# A nanobody on the helix and loops of a Nonomuraea ATPase

The surface this nanobody covered was one face of a helix, the loop running out of it, and a second loop nearby, offering a mix of hydrophobic side chains, acidic groups and exposed backbone. It belongs to a BadF/BadG/BcrA/BcrD ATPase family protein from Nonomuraea. All structures and outcomes here were computed by a model, and none was measured.

Target sequence, possibly one domain of the protein: MRLVLGVDAGGTSSRAALFTVEGSLVRRGHAGGANPGALGLEAAAANLTTAVLEALDGISLSQVSGVVAGLAGNPALCAALTDRVFRDILPVRRERGRDVLPGISVST

Starting nanobody: DVQLQASGGGSVQAGGSLRLSCVASQNILDFRIMGWYRQVPGSQRERVALIHKETAVYAGSVEGRFTISRDNAKNSIYLQMNNLKPEDSAVYYCRATSDGNYWGQGTQVTVSS

Numbering runs sequentially along each chain, without an antibody scheme. At the start, the binder's CDR2 lay across target Thr49, Thr50, Leu53 and Glu54 and reached Asp88. Its framework residues Tyr37 and Arg47 held target Asp57, while CDR1 and CDR3 met around target Leu61. A script chose the substitutions, all in the binder, and each step was built on and compared with the best design so far.

## CDR1 and CDR3 around target Leu61

The first step, I33M, replaced a CDR1 isoleucine that rested against target Leu53 and Leu61. It was predicted to be deleterious. Methionine reached the same leucines, so the contacts don't explain the loss, though a flexible chain may fill that space less snugly than a branched one.

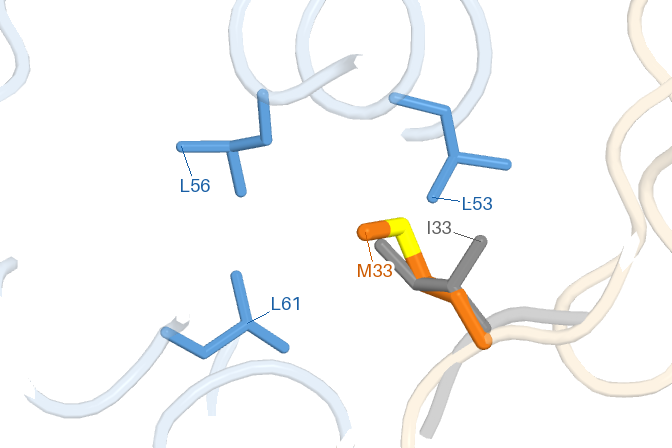
I33M beside target Leu53, Leu56 and Leu61, with the old side chain gray, the new one orange and target residues blue. In every panel, a dashed line is a polar contact in that particular model; the description keeps to bonds found in a majority of the models.

G100L added a side chain in CDR3, where glycine had only grazed target Ser60. The prediction was neutral, and the glycine stayed. Leucine merely brushed Ser60 too, suggesting that it found little to bury itself against.

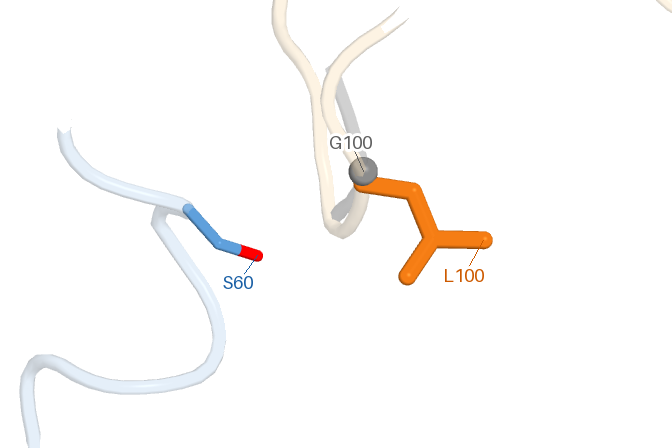
G100L near target Ser60.

Next, T97I altered a CDR3 threonine lying against target Leu61, and G100V altered that same glycine near Ser60. The pair was less likely to bind, by the model. Ile97 still met Leu61, while Val100 had no lasting contact. Crowding or a change in loop shape could be responsible, but neither substitution was isolated.

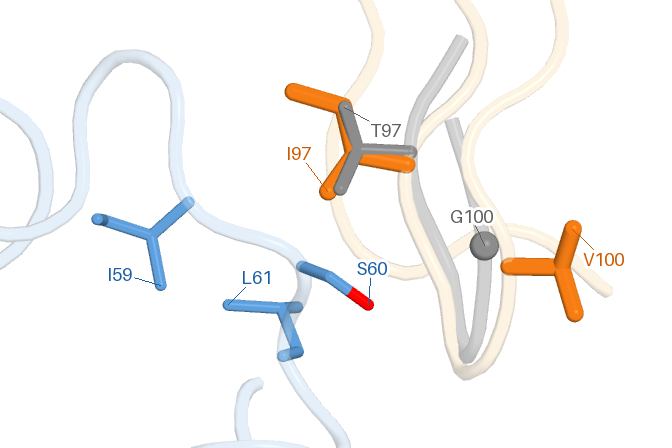
T97I and G100V with target Ile59, Ser60 and Leu61.

## The helix face and the edge of the loop

In CDR2, T55L replaced a threonine sitting on target Thr49 and Leu53. It was predicted to be tolerated, without a gain, and was not kept. Leucine touched target Ala46 and Thr49 but left Leu53, and binder Leu50 lost target Asp57. The gain and losses may have cancelled out.

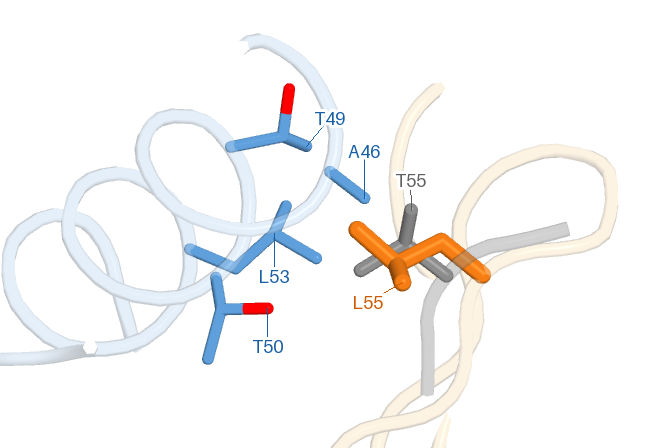
T55L against target Ala46, Thr49, Thr50 and Leu53.

I28N and N101T came together. Binder Ile28 had no regular partner on the target, and Asn101 lightly touched target Gly58, Ile59 and Ser60. The model rated this design more likely to bind, making it the best design so far. Asn28 also stayed clear of the target, and Thr101 only skimmed Ser60. These contacts offer no explanation, and the credit cannot be divided.

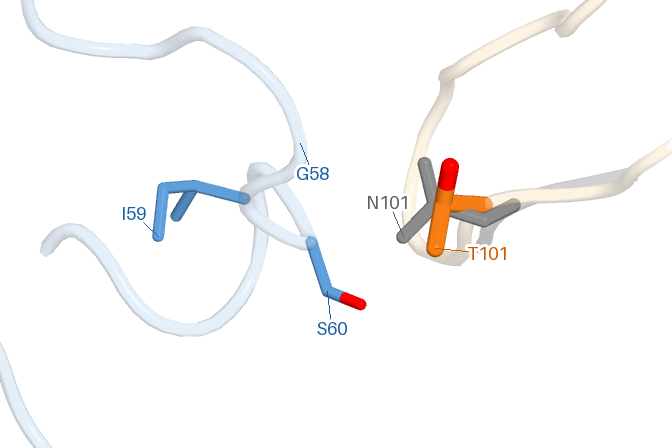
N101T beside target Gly58, Ile59 and Ser60.

V57Y put an aromatic ring where the binder's valine nestled among target Thr50, Leu53 and Glu54. This was predicted to be severely damaging. The model could no longer place the nanobody reliably, plausibly because tyrosine was too large for a spot so close to the helix.

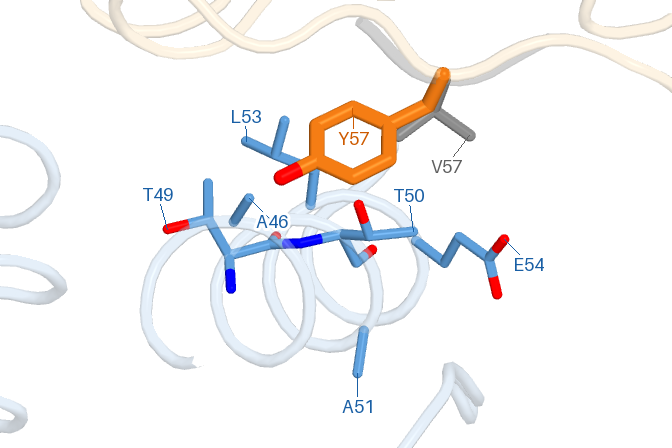
V57Y laid onto the earlier design's pose, with target Thr50, Leu53 and Glu54.

T97V swapped a hydroxyl for a methyl group on the binder threonine touching target Leu61. The variant was far less likely to bind, by the model, and had no dependable pose. Since the two residues are nearly the same size, the hydroxyl may have mattered in this particular arrangement, although the contacts showed no role for it.

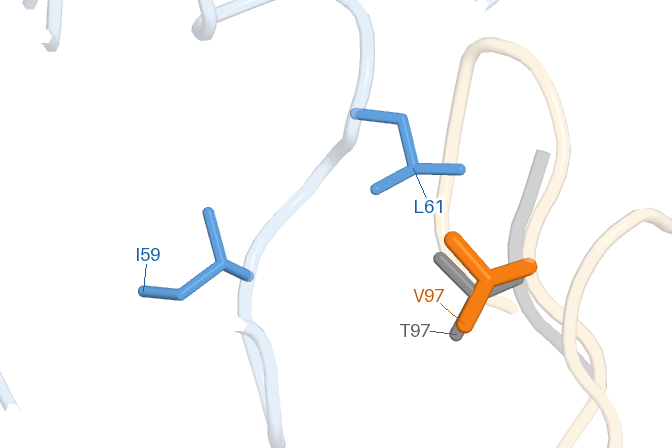
T97V near target Ile59 and Leu61.

## CDR3 and CDR2 across the site

G100S returned to the binder glycine at the fringe of target Ser60. Its predicted effect was neutral, so it was left behind. Serine scarcely reached Ser60, though binder Asp99 gained a backbone-to-backbone hydrogen bond with target Leu61. As with leucine, the side chain seemed too peripheral to matter much.

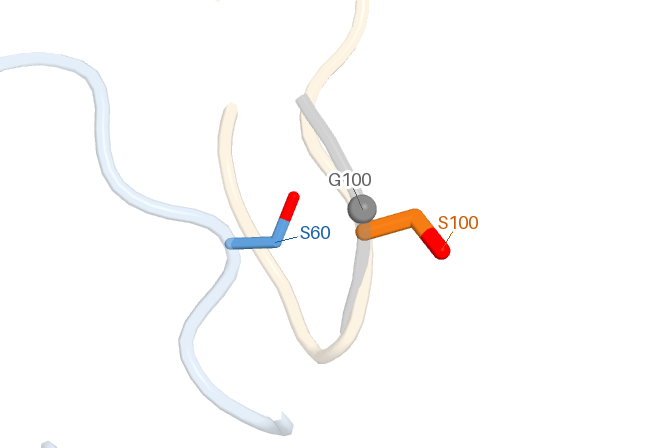
G100S near target Ser60.

V57F was combined with S98G. The binder's valine had contacted target Thr50, Leu53 and Glu54, and its Ser98 had shared a backbone hydrogen bond with target Leu61. The prediction was strongly deleterious, and no convincing complex emerged. An oversized ring would fit the tyrosine result, but glycine could also have loosened CDR3.

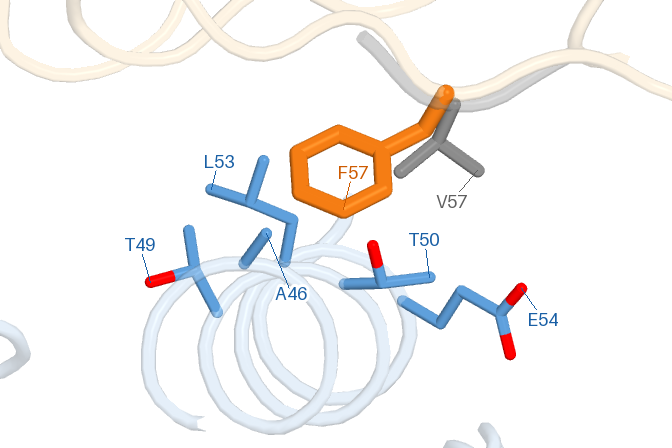
V57F laid onto the earlier design's pose, against target Thr50, Leu53 and Glu54.

H52I and D99W changed both loops at once. Binder His52 had lain against target Leu53, Asp88 and Ile89, while Asp99 made a backbone hydrogen bond with target Ser62. By the model, binding became much less likely, and the pose was uncertain. Either losing histidine's polar ring or adding tryptophan's bulk might have been the cause.

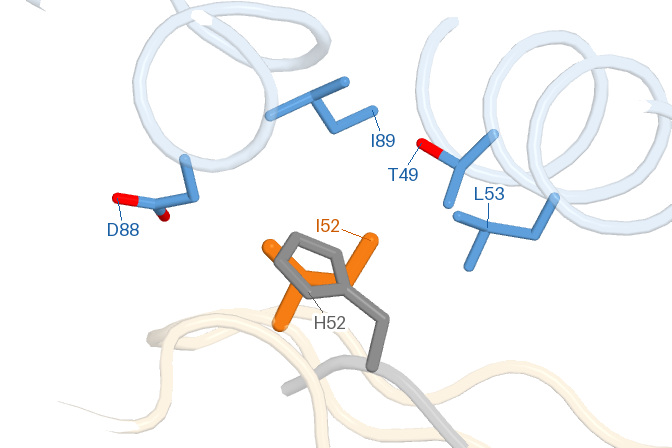
H52I with target Leu53, Asp88 and Ile89.

T55K and T97R put positive charges in place of binder threonines that touched target Thr49 and Leu61, respectively. Together they were predicted to be highly damaging. The nanobody adopted a different pose, with Lys55 against target Glu54 and Asp57. Arg97 formed a salt bridge with target Asp88 but also pressed against the like-charged Arg84. The long side chains apparently found acidic partners at the expense of the original fit.

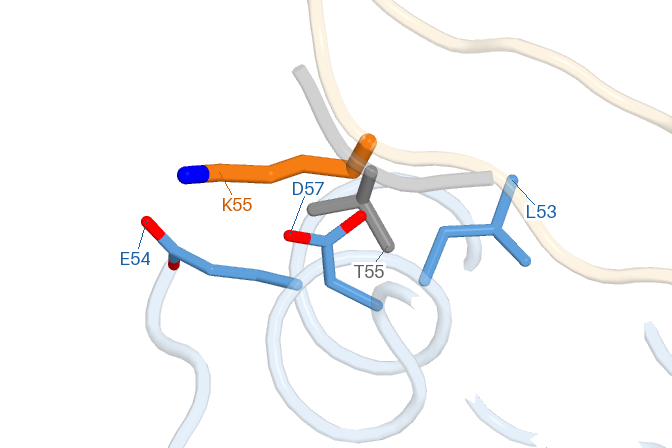
T55K near target Leu53, Glu54 and Asp57, with the old binder laid onto the new pose.

## CDR1 and the contacts between the target's loops

L29S replaced a CDR1 leucine that had no persistent target contact. It was predicted to be neutral and was not carried forward. Serine made no such contact either, which probably explains the indifference, although binder Lys53 came close to the similarly charged target Arg84.

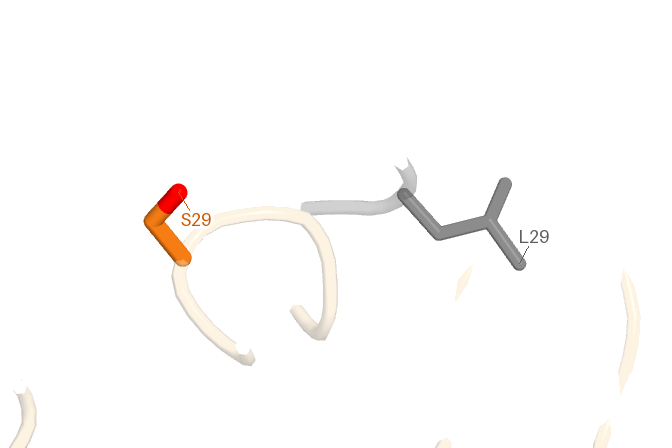
L29S with the old binder laid onto the new pose and no target residue near enough to draw.

R32E reversed a charge in CDR1. The arginine had stretched across target Leu61, Ile89, Leu90 and Pro91, hydrogen bonding to the Leu90 backbone. The substitution was predicted to be beneficial and joined the best design so far. Glutamate touched Leu61 and hydrogen bonded to its backbone, as a carboxylate can with an exposed amide.

Other contacts shifted too. Binder His52 left target Ile89 and gained a hydrogen bond to the Asp88 backbone, while binder Lys53 lost its salt bridge to Asp88. Binder Arg47 reached target Glu54, and Thr97 moved from target Leu61 to Gly58. The benefit may have come from this resettling as much as from glutamate's own bond.

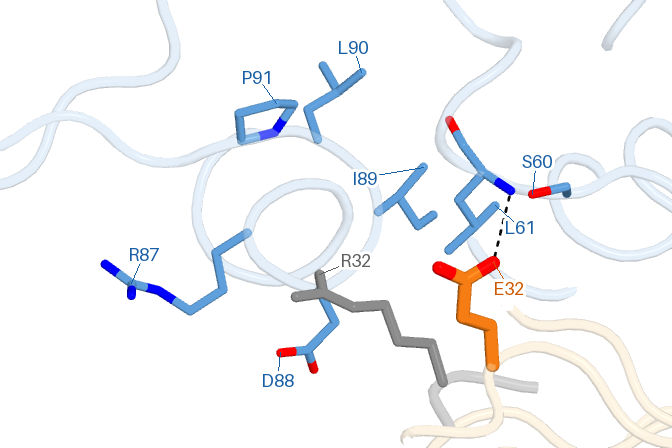
R32E among target Leu61, Ile89, Leu90 and Pro91.

T55I revisited the binder threonine on target Thr49 and Leu53. The model judged it less likely to bind. Isoleucine touched target Asp88 instead, and binder His52 traded target Leu53 for packing and a backbone hydrogen bond with Ile89. Binder Arg95 also neared the positive target Arg27. CDR2 seemed to have slipped off the helix, whereas leucine here had at least kept Thr49.

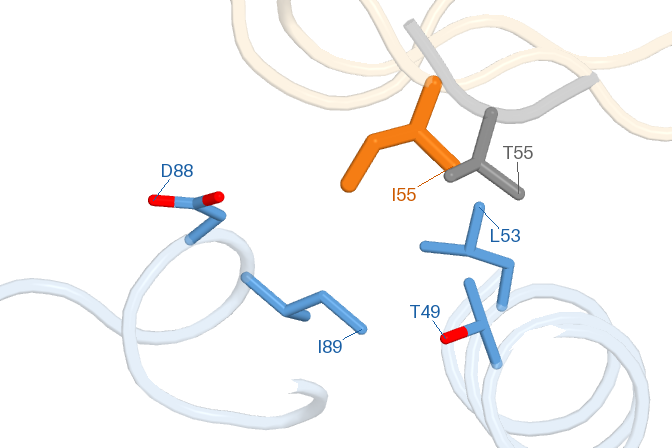
T55I with target Thr49, Leu53, Asp88 and Ile89.

H52T was paired with T97D. Binder His52 had rested on target Leu53 while bonding to the Asp88 backbone, and Thr97 had lain against target Gly58 and Ile59. The predicted effect was very deleterious, leaving no trustworthy pose. Threonine may have been too short to replace histidine, or aspartate costly to bury against the loop.

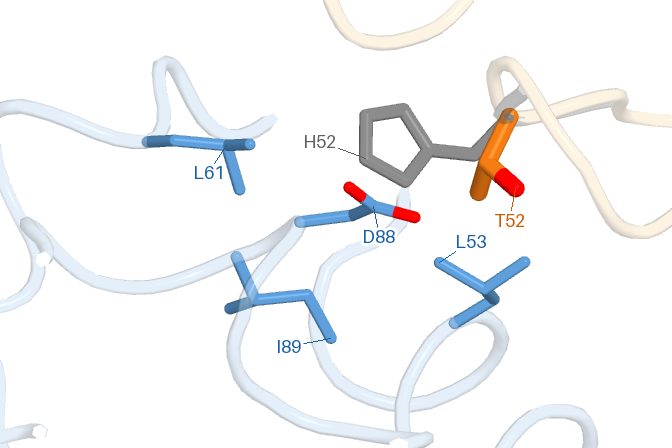
H52T laid onto the earlier design's pose, with target Leu53, Leu61, Asp88 and Ile89.

T97V was then tried again, with the binder threonine now against target Gly58 and Ile59. This time it was predicted to be advantageous, and it was kept. Valine sat on target Gly58 and Ser60, although binder Thr101 lost a hydrogen bond to the Gly58 backbone. Only R32E distinguished this design from the earlier T97V variant, so glutamate had probably moved position 97 into surroundings that suited a small nonpolar group.

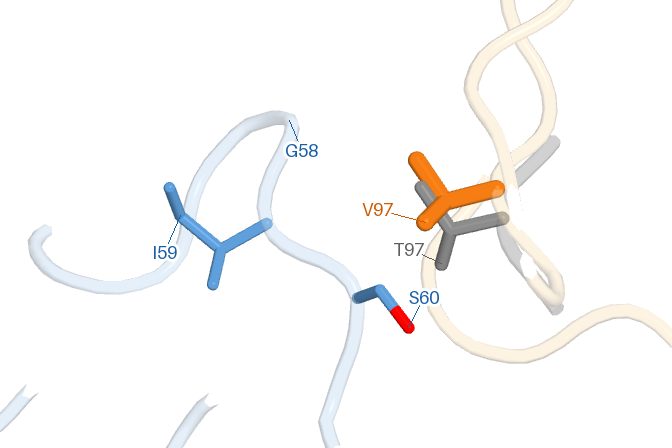
T97V against target Gly58, Ile59 and Ser60.

## The whole interface

The best design overall carried I28N, R32E, T97V and N101T. By the model, it was far more likely to bind than the starting nanobody, and its interface was predicted with confidence.

Final nanobody: DVQLQASGGGSVQAGGSLRLSCVASQNNLDFEIMGWYRQVPGSQRERVALIHKETAVYAGSVEGRFTISRDNAKNSIYLQMNNLKPEDSAVYYCRAVSDGTYWGQGTQVTVSS

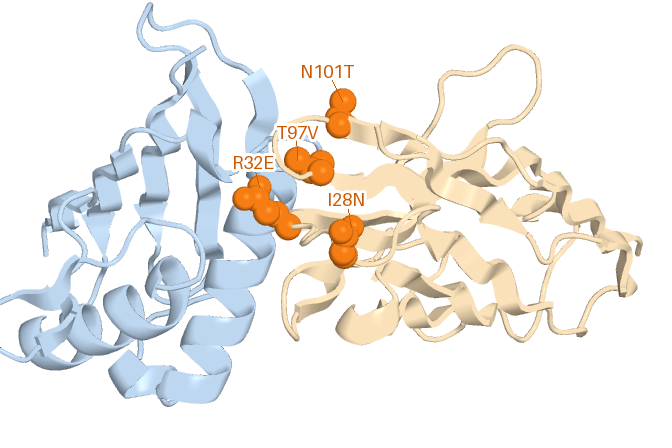
The final complex, with the target pale blue, the binder pale orange and the side chains that differ from the start as orange spheres.

On the target's helix, the predictions favored compact binder side chains: Ile33 on Leu53 and Leu56, Thr55 on Thr49 and Leu53, and Val57 among Thr50, Leu53 and Glu54. Binder His52 linked target Leu53 to the Asp88 backbone, though it was never changed alone. Target Asp57 was held by a hydrogen bond from binder Tyr37 and salt bridges from Arg47 and Arg95, none of which was varied.

Along the target's loop, the predictions favored binder Glu32 bonding to the Leu61 backbone, Ser98 making a backbone hydrogen bond with Ser60 and, only alongside Glu32, Val97 on Gly58 and Ser60. Single substitutions at binder positions 29 and 100 made little difference. The predictions argued against methionine at binder position 33, isoleucine at 55 and aromatic rings at 57, and, less certainly because partners changed too, against replacing His52 or putting a charge at 55 or 97.